Biochemist: What surface does this minibinder cover on its target, the YHS domain-containing protein from Oceanispirochaeta?

Structural biologist: A patch of loops and neighboring helical residues, where charged and aromatic side chains mix. All structures and binding effects here are model predictions, and none should be taken as an experimental finding.

Biochemist: Here is the target: MKQKILKLRRILLMAILGTAISAALTAGEINTDRNNTAIKGYDPVSYFLESDARKGSSKYSLEWKGATWYFSTDENRSLFASNPEKYAPRFGGYCANGLSDRHKIGGNPQIWLIQEGELFFFFSRRGRSAWIDDSSKKLAAESYWKLVQFQ

And the starting binder, our first reference: QQQQQQQLQEEIDDLQQEIEDLEALLKYYQQNAQGKSDRNLILDLPEVIEDKKEKKKKVKQQKQQQ

Structure prediction before any mutation:
Amino acid sequence: MKQKILKLRRILLMAILGTAISAALTAGEINTDRNNTAIKGYDPVSYFLESDARKGSSKYSLEWKGATWYFSTDENRSLFASNPEKYAPRFGGYCANGLSDRHKIGGNPQIWLIQEGELFFFFSRRGRSAWIDDSSKKLAAESYWKLVQFQ
Amino acid sequence: QQQQQQQLQEEIDDLQQEIEDLEALLKYYQQNAQGKSDRNLILDLPEVIEDKKEKKKKVKQQKQQQ
Repeated sequence: MKQKILKLRRILLMAILGTAISAALTAGEINTDRNNTAIKGYDPVSYFLESDARKGSSKYSLEWKGATWYFSTDENRSLFASNPEKYAPRFGGYCANGLSDRHKIGGNPQIWLIQEGELFFFFSRRGRSAWIDDSSKKLAAESYWKLVQFQ
Repeated sequence: QQQQQQQLQEEIDDLQQEIEDLEALLKYYQQNAQGKSDRNLILDLPEVIEDKKEKKKKVKQQKQQQ
């Protein structure tokens, strides 16, 4: 019973989040849309420099970890290119709180947190609050991420 | 300008599909949830659905103002 429900839940969530049933494969390390655009085209550098979620432009893009990343300025693209690990969201842009609950669901780039120099995304504001209130969730999310990051 | 109108309409259609999918997911879990993890998703979904409905409304207003 639980194994069938878990499998069905994962299939349903992938279909709902638009990861394309036709793609069936989740290469899965970066949260991308059907156009292979990371994190719905939001500029990952803007969170650090401006404390703001800004949409990037296809005019300023690069390929990293199999995904296309957009930036709002060429300067931000260059900063990311020089040190992508510094600016990329943790967990590929999937919901950090979801991972601590053993769900691999997309994060909303407008529901974010920088914590100890790391960028996190969340599915809901409720989930971000739960993450903030329970520091043990980070280890749980990291442990589950090792199991599912390429799924 | 025609390209911008098409982009806004595509966003409206995408948001509508996401809302329908999330509402179906909520109904599924309300009937089938097992354990705290599934119940936490039920608690998250109404906020996410409402946010998408509000965004769809704003995009429709933006499209109409052109």

What happens when the binder changes from L to W at position 43?

Structural biologist: The variant underperforms in silico. L43, on the binder's second helix, rests against target R126, which the tryptophan only grazes. The binder shifts, and its E47 loses contacts with target S124 and R125, suggesting that the large ring fits poorly.

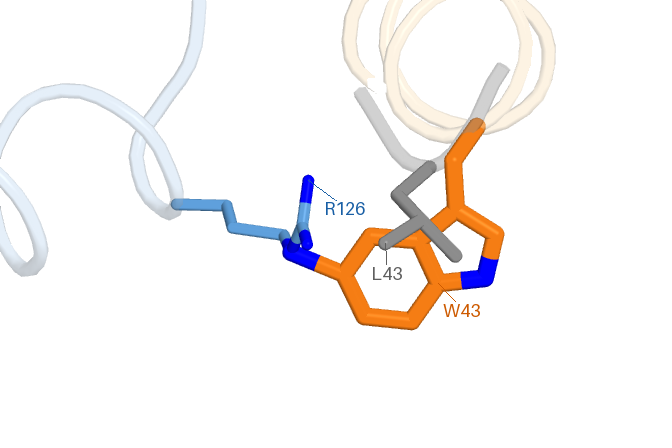
L to W at position 43 beside target R126, with the old side chain gray, the new one orange and target residues blue. Dashes in these pictures mark polar contacts in a single prediction; the text follows the consensus of the predictions, so the two can differ.

Biochemist: What about D to E at position 14, N to L at 40 and D to T at 44?

Structural biologist: Predicted affinity decreases sharply, and no reliable binding arrangement emerges. In the reference, binder D44 hydrogen-bonds to target S124 and forms a salt bridge with R126. Binder N40 hydrogen-bonds to target D101, while D14, on the first helix, skims target R34. Losing the charge at 44 could be costly, but this variant cannot separate the changes.

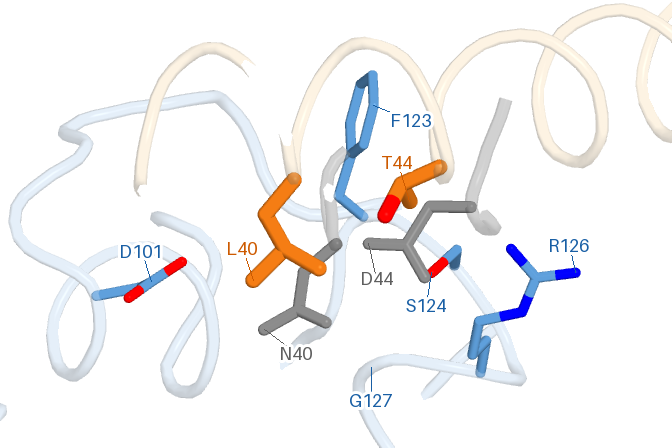
D to T at position 44 and N to L at 40, with target D101, F123, S124 and R126.

Biochemist: And E to R at position 18, E to D at 47 and K to M at 52?

Structural biologist: The calculation strongly disfavors them and cannot place the binder with confidence. Binder E47 normally reaches the side chain of target R125 and the backbone of R125 and R126, and aspartate may be too short. Methionine removes a positive charge near target K40, but arginine at 18 adds another. Any of these could contribute.

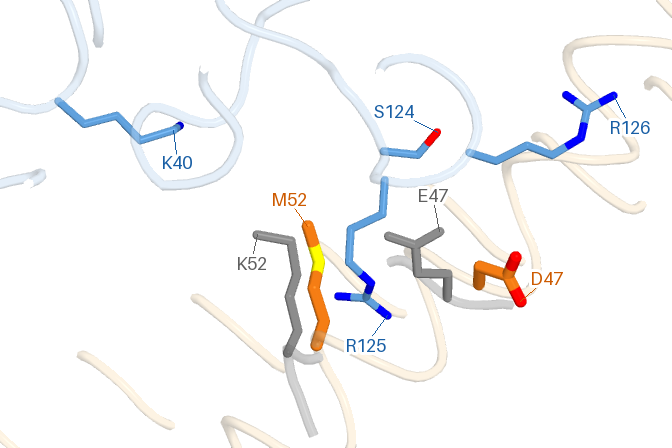
E to D at position 47 and K to M at 52, with target K40, S124, R125 and R126.

Biochemist: Suppose we take E to D at position 18, L to V at 25 and D to I at 38?

Structural biologist: That variant underperforms badly in silico, with no dependable placement. In the reference, binder E18 only brushes target K40, D38 brushes target H103, and L25 has no lasting partner. Such faint contacts don't explain the loss.

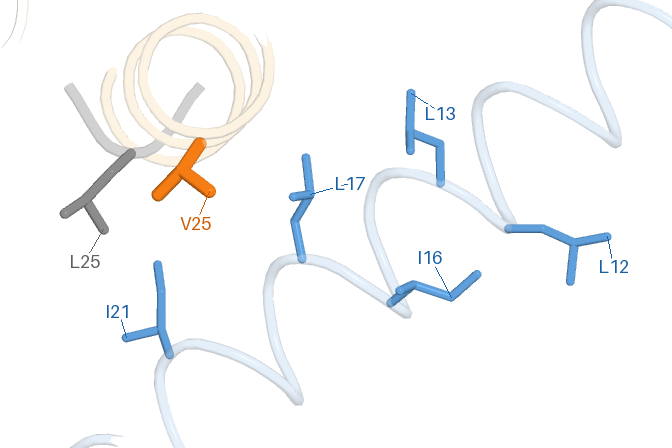
L to V at position 25, with target L12, L13, I16, L17 and I21.

Biochemist: How about D to Y at position 21 with D to Q at 51?

Structural biologist: Predicted affinity decreases greatly, and the binder's position becomes uncertain. Binder D21 has no stable contact, but D51 pairs with target R125. Neutral glutamine cannot keep that salt bridge, though the bulky tyrosine may also matter.

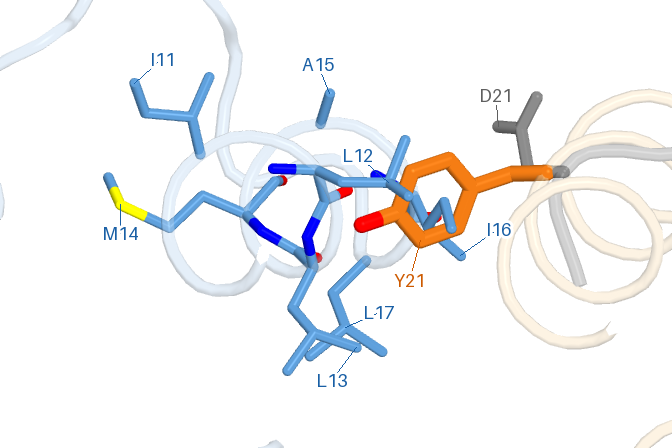
D to Y at position 21, overlaid on the reference pose, with target residues I11 through L17.

Biochemist: What does L to H at position 45 do?

Structural biologist: It is heavily disfavored by the calculation, which finds no convincing complex. Binder L45 lies against target F123. That nonpolar ring probably suits a greasy leucine better than a polar histidine.

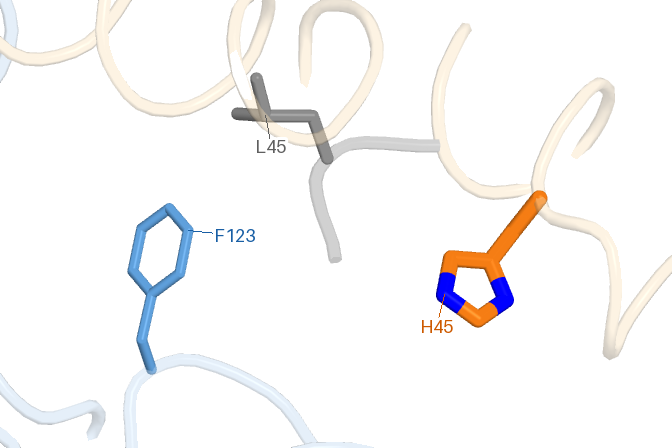
L to H at position 45, overlaid on the reference pose, beside target F123.

Biochemist: And L to D at position 22 with S to A at 37?

Structural biologist: This variant outperforms the reference in silico and replaces it. Binder S37 only skims target D101 and H103, whereas the small alanine settles against D101. Either residue at 22 just grazes target F123. As the binder shifts, its N40 meets target R126 and its K52 moves away from the like charge of target K40, although E47 loses a backbone hydrogen bond. A closer fit at 37 is plausible, but the changes share the credit.

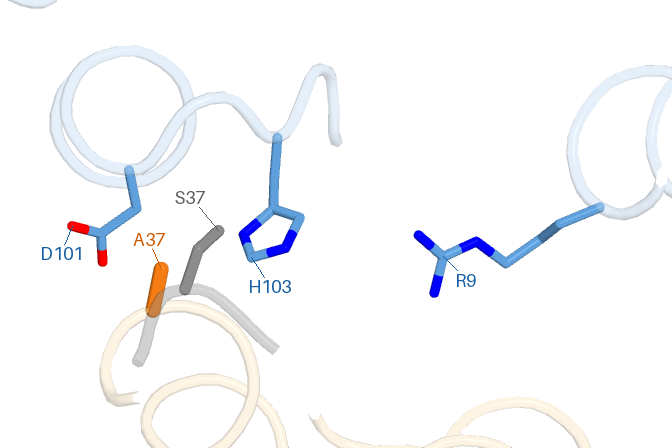
S to A at position 37, with target R9, D101 and H103.

Biochemist: From there, what about D to E at position 13, N to L at 40 and P to K at 46?

Structural biologist: Predicted affinity increases, and all three carry forward. Positions 13 and 46 make no persistent target contact before or after. Leucine at 40 gives up the hydrogen bond to target D101 and only brushes R126. The binder moves, bringing its Q17 and D21 to target R34 while D14 lets go of it. Removing proline may steady the second helix, but the contacts don't single out a cause.

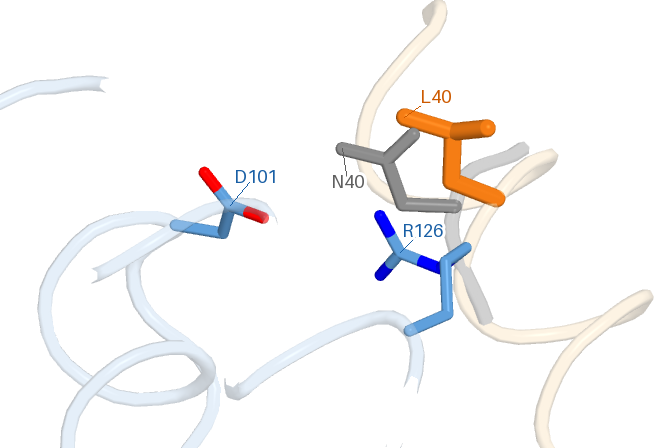
N to L at position 40, with target D101 and R126.

Biochemist: What about Q to Y at position 17?

Structural biologist: The calculation favors it, making this variant the reference. Both side chains lie against target R34, but an aromatic ring offers arginine a broader face, which may explain the gain. With the accompanying shift, binder D14 takes over the R34 salt bridge from D21, and L40 settles against target R126.

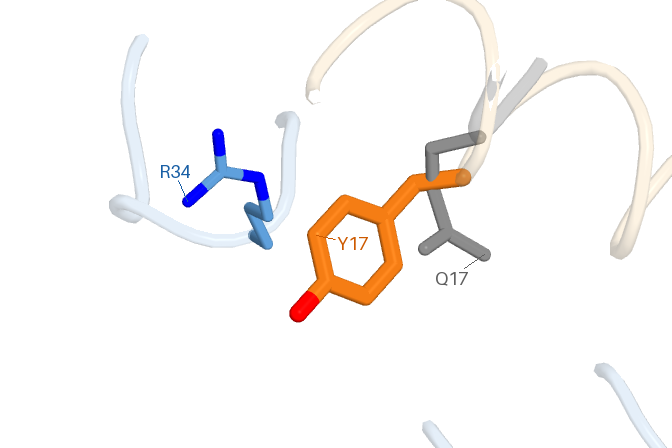
Q to Y at position 17, beside target R34.

Biochemist: And D to T at position 44 by itself?

Structural biologist: Predicted affinity decreases steeply. Threonine still touches target F123 but loses aspartate's hydrogen bond to S124 and salt bridge to R126. Binder E47 picks up R126 in the shifted complex, apparently without compensating. The carboxylate at 44 seems to be an anchor.

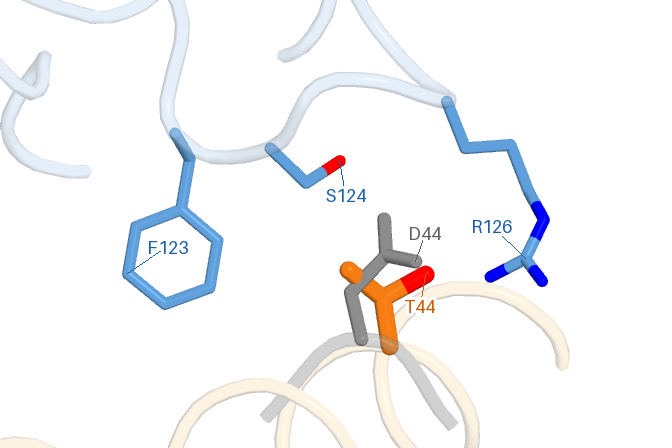
D to T at position 44, with target F123, S124 and R126.

Biochemist: What if we restore Y to Q at position 17, D to L at 22 and L to N at 40?

Structural biologist: The variant performs about equally in silico, so the reference stays. Glutamine loses target R34, leucine gains F123, and asparagine keeps contact with R126. The first helix loses its salt bridges to target R34 and K40, while binder L43 and E47 gain contacts around target S124 to R126. These may cancel out, and leucine at 40 appears dispensable.

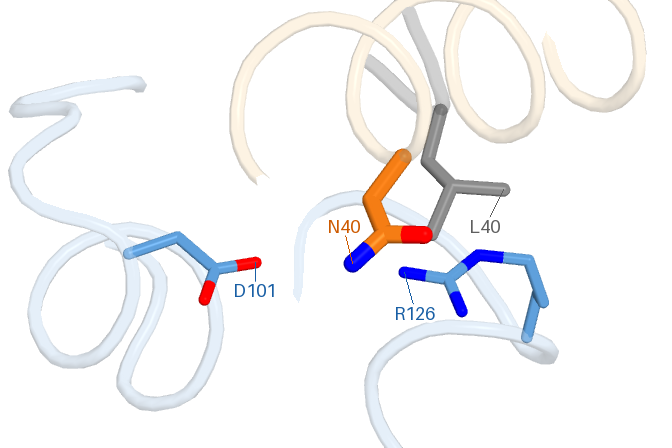
L to N at position 40, with target D101 and R126.

Biochemist: How does E to K at position 18 fare?

Structural biologist: The calculation disfavors it by a wide margin. In the current reference, binder E18 forms a salt bridge with target K40. Lysine puts like charges together, and the resulting repulsion probably drives the shift that follows.

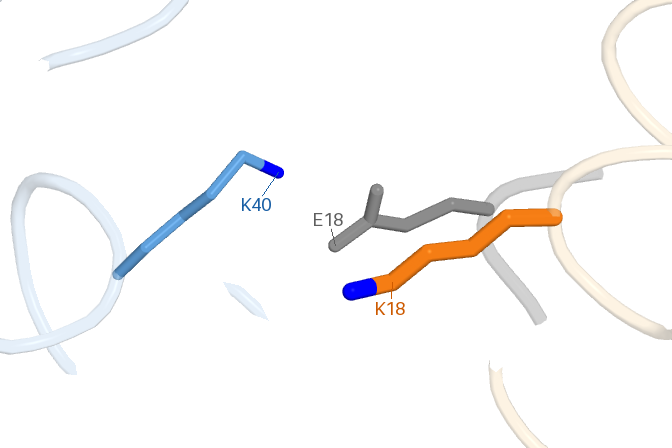
E to K at position 18, beside target K40.

Biochemist: And D to Q at position 22?

Structural biologist: Predicted affinity is essentially unchanged, and we keep aspartate. Glutamine lies against target F123, which aspartate hardly reaches, and binder E13 gains a salt bridge with target R34. Added contacts need not bring a predicted gain.

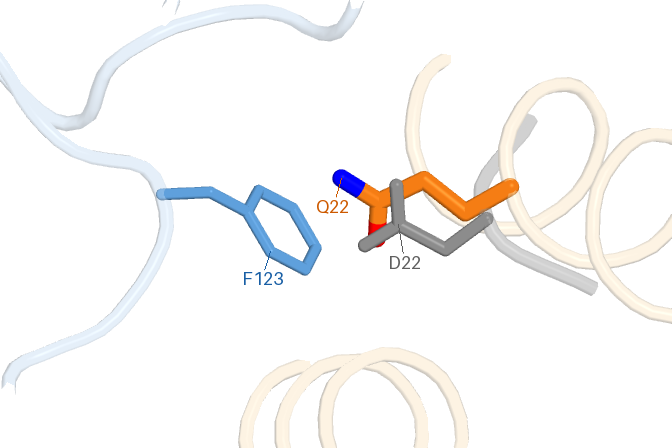
D to Q at position 22, beside target F123.

Biochemist: What about D to E at position 14, Y to F at 17 and D to S at 22?

Structural biologist: Together they underperform in silico. Glutamate keeps the salt bridge to target R34 but also approaches the negative target D33. Phenylalanine still lies against R34, and serine loses the faint contact with F123. Repulsion from D33 is one possible cause, the missing tyrosine hydroxyl another.

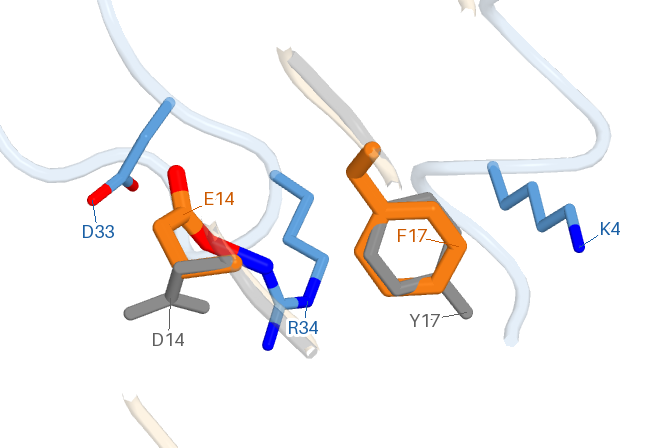
Y to F at position 17 and D to E at 14, with the reference overlaid on the new pose, near target K4, D33 and R34.

Biochemist: And Y to Q at position 17 with A to S at 37?

Structural biologist: The pair is disfavored by the calculation. Close contacts with target R34 and D101, respectively, become glancing ones. The binder shifts and gains contacts elsewhere, but its D14 loses target R34 and its D44 loses F123. This fits the earlier benefit of tyrosine, leaving alanine's own contribution unresolved.

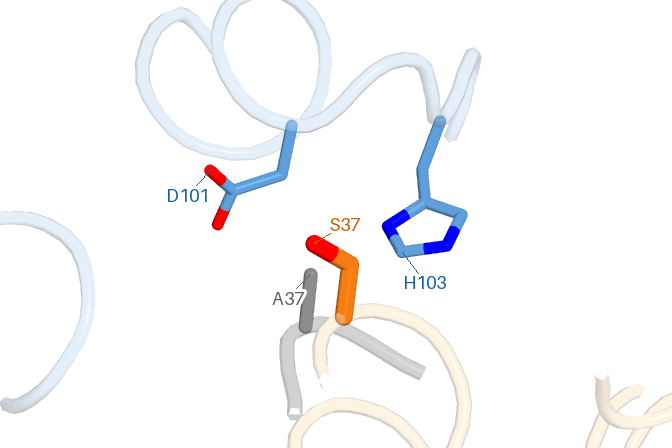
A to S at position 37, with target D101 and H103.

Biochemist: What does L to K at position 41 do?

Structural biologist: Predicted affinity decreases markedly, with no trustworthy placement. Binder L41 sits against the ring of target H103, and a charged lysine is probably a poor substitute for that nonpolar packing.

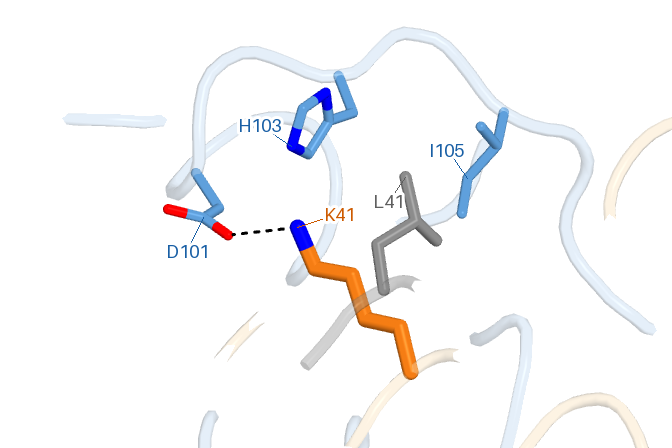
L to K at position 41, with target D101, H103 and I105.

Biochemist: And E to W at position 18, D to W at 44 and V to Y at 48?

Structural biologist: This variant severely underperforms in silico, and the complex is left unresolved. The tryptophans remove the charges that pair with target K40 and R126, while tyrosine may crowd the spot where binder V48 meets target F123. Their separate costs are unknown.

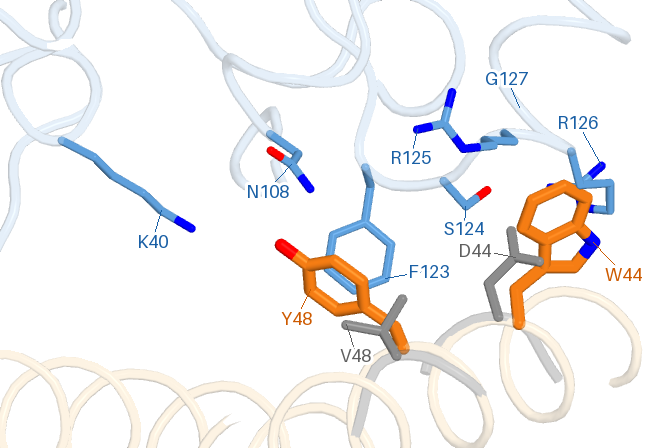
D to W at position 44 and V to Y at 48, overlaid on the reference pose, with target K40, F123, S124 and R126.

Biochemist: Which design comes out best overall?

Structural biologist: The reference carrying E13, Y17, D22, A37, L40 and K46. It far outperforms the starting binder in silico, and its interface is predicted with confidence.

Its sequence is: QQQQQQQLQEEIEDLQYEIEDDEALLKYYQQNAQGKADRLLILDLKEVIEDKKEKKKKVKQQKQQQ

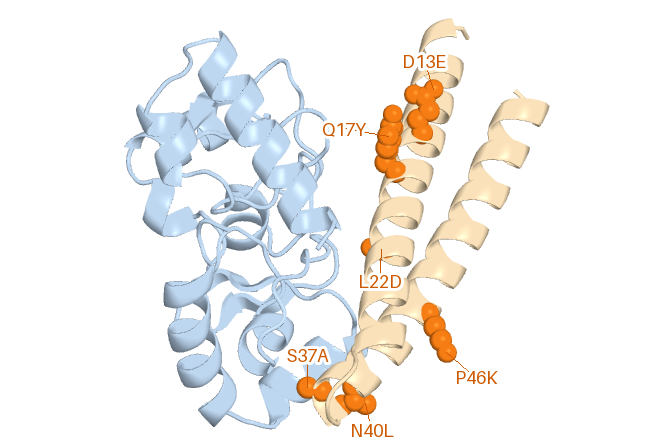
The final complex, with the target pale blue, the binder pale orange and side chains that differ from the start as orange spheres.

Biochemist: So what does this target want from a binder?

Structural biologist: The predictions favor acidic side chains facing its basic ones: binder D44 at target R126 and S124, E18 at target K40 and, with less direct evidence, D14 at target R34. They also favor tyrosine at 17 against R34, and leucines at 41 and 45 against target H103 and F123.

Binder V48 adds packing against F123, Y29 and D38 meet H103, and A37 fits beside target D101, though none is tested alone. Positions 22 and 40 appear more tolerant. The calculations argue against losing the carboxylate at 44, putting a positive charge at 18, placing polar or charged residues at 41 and 45, or introducing a bulky ring at 43.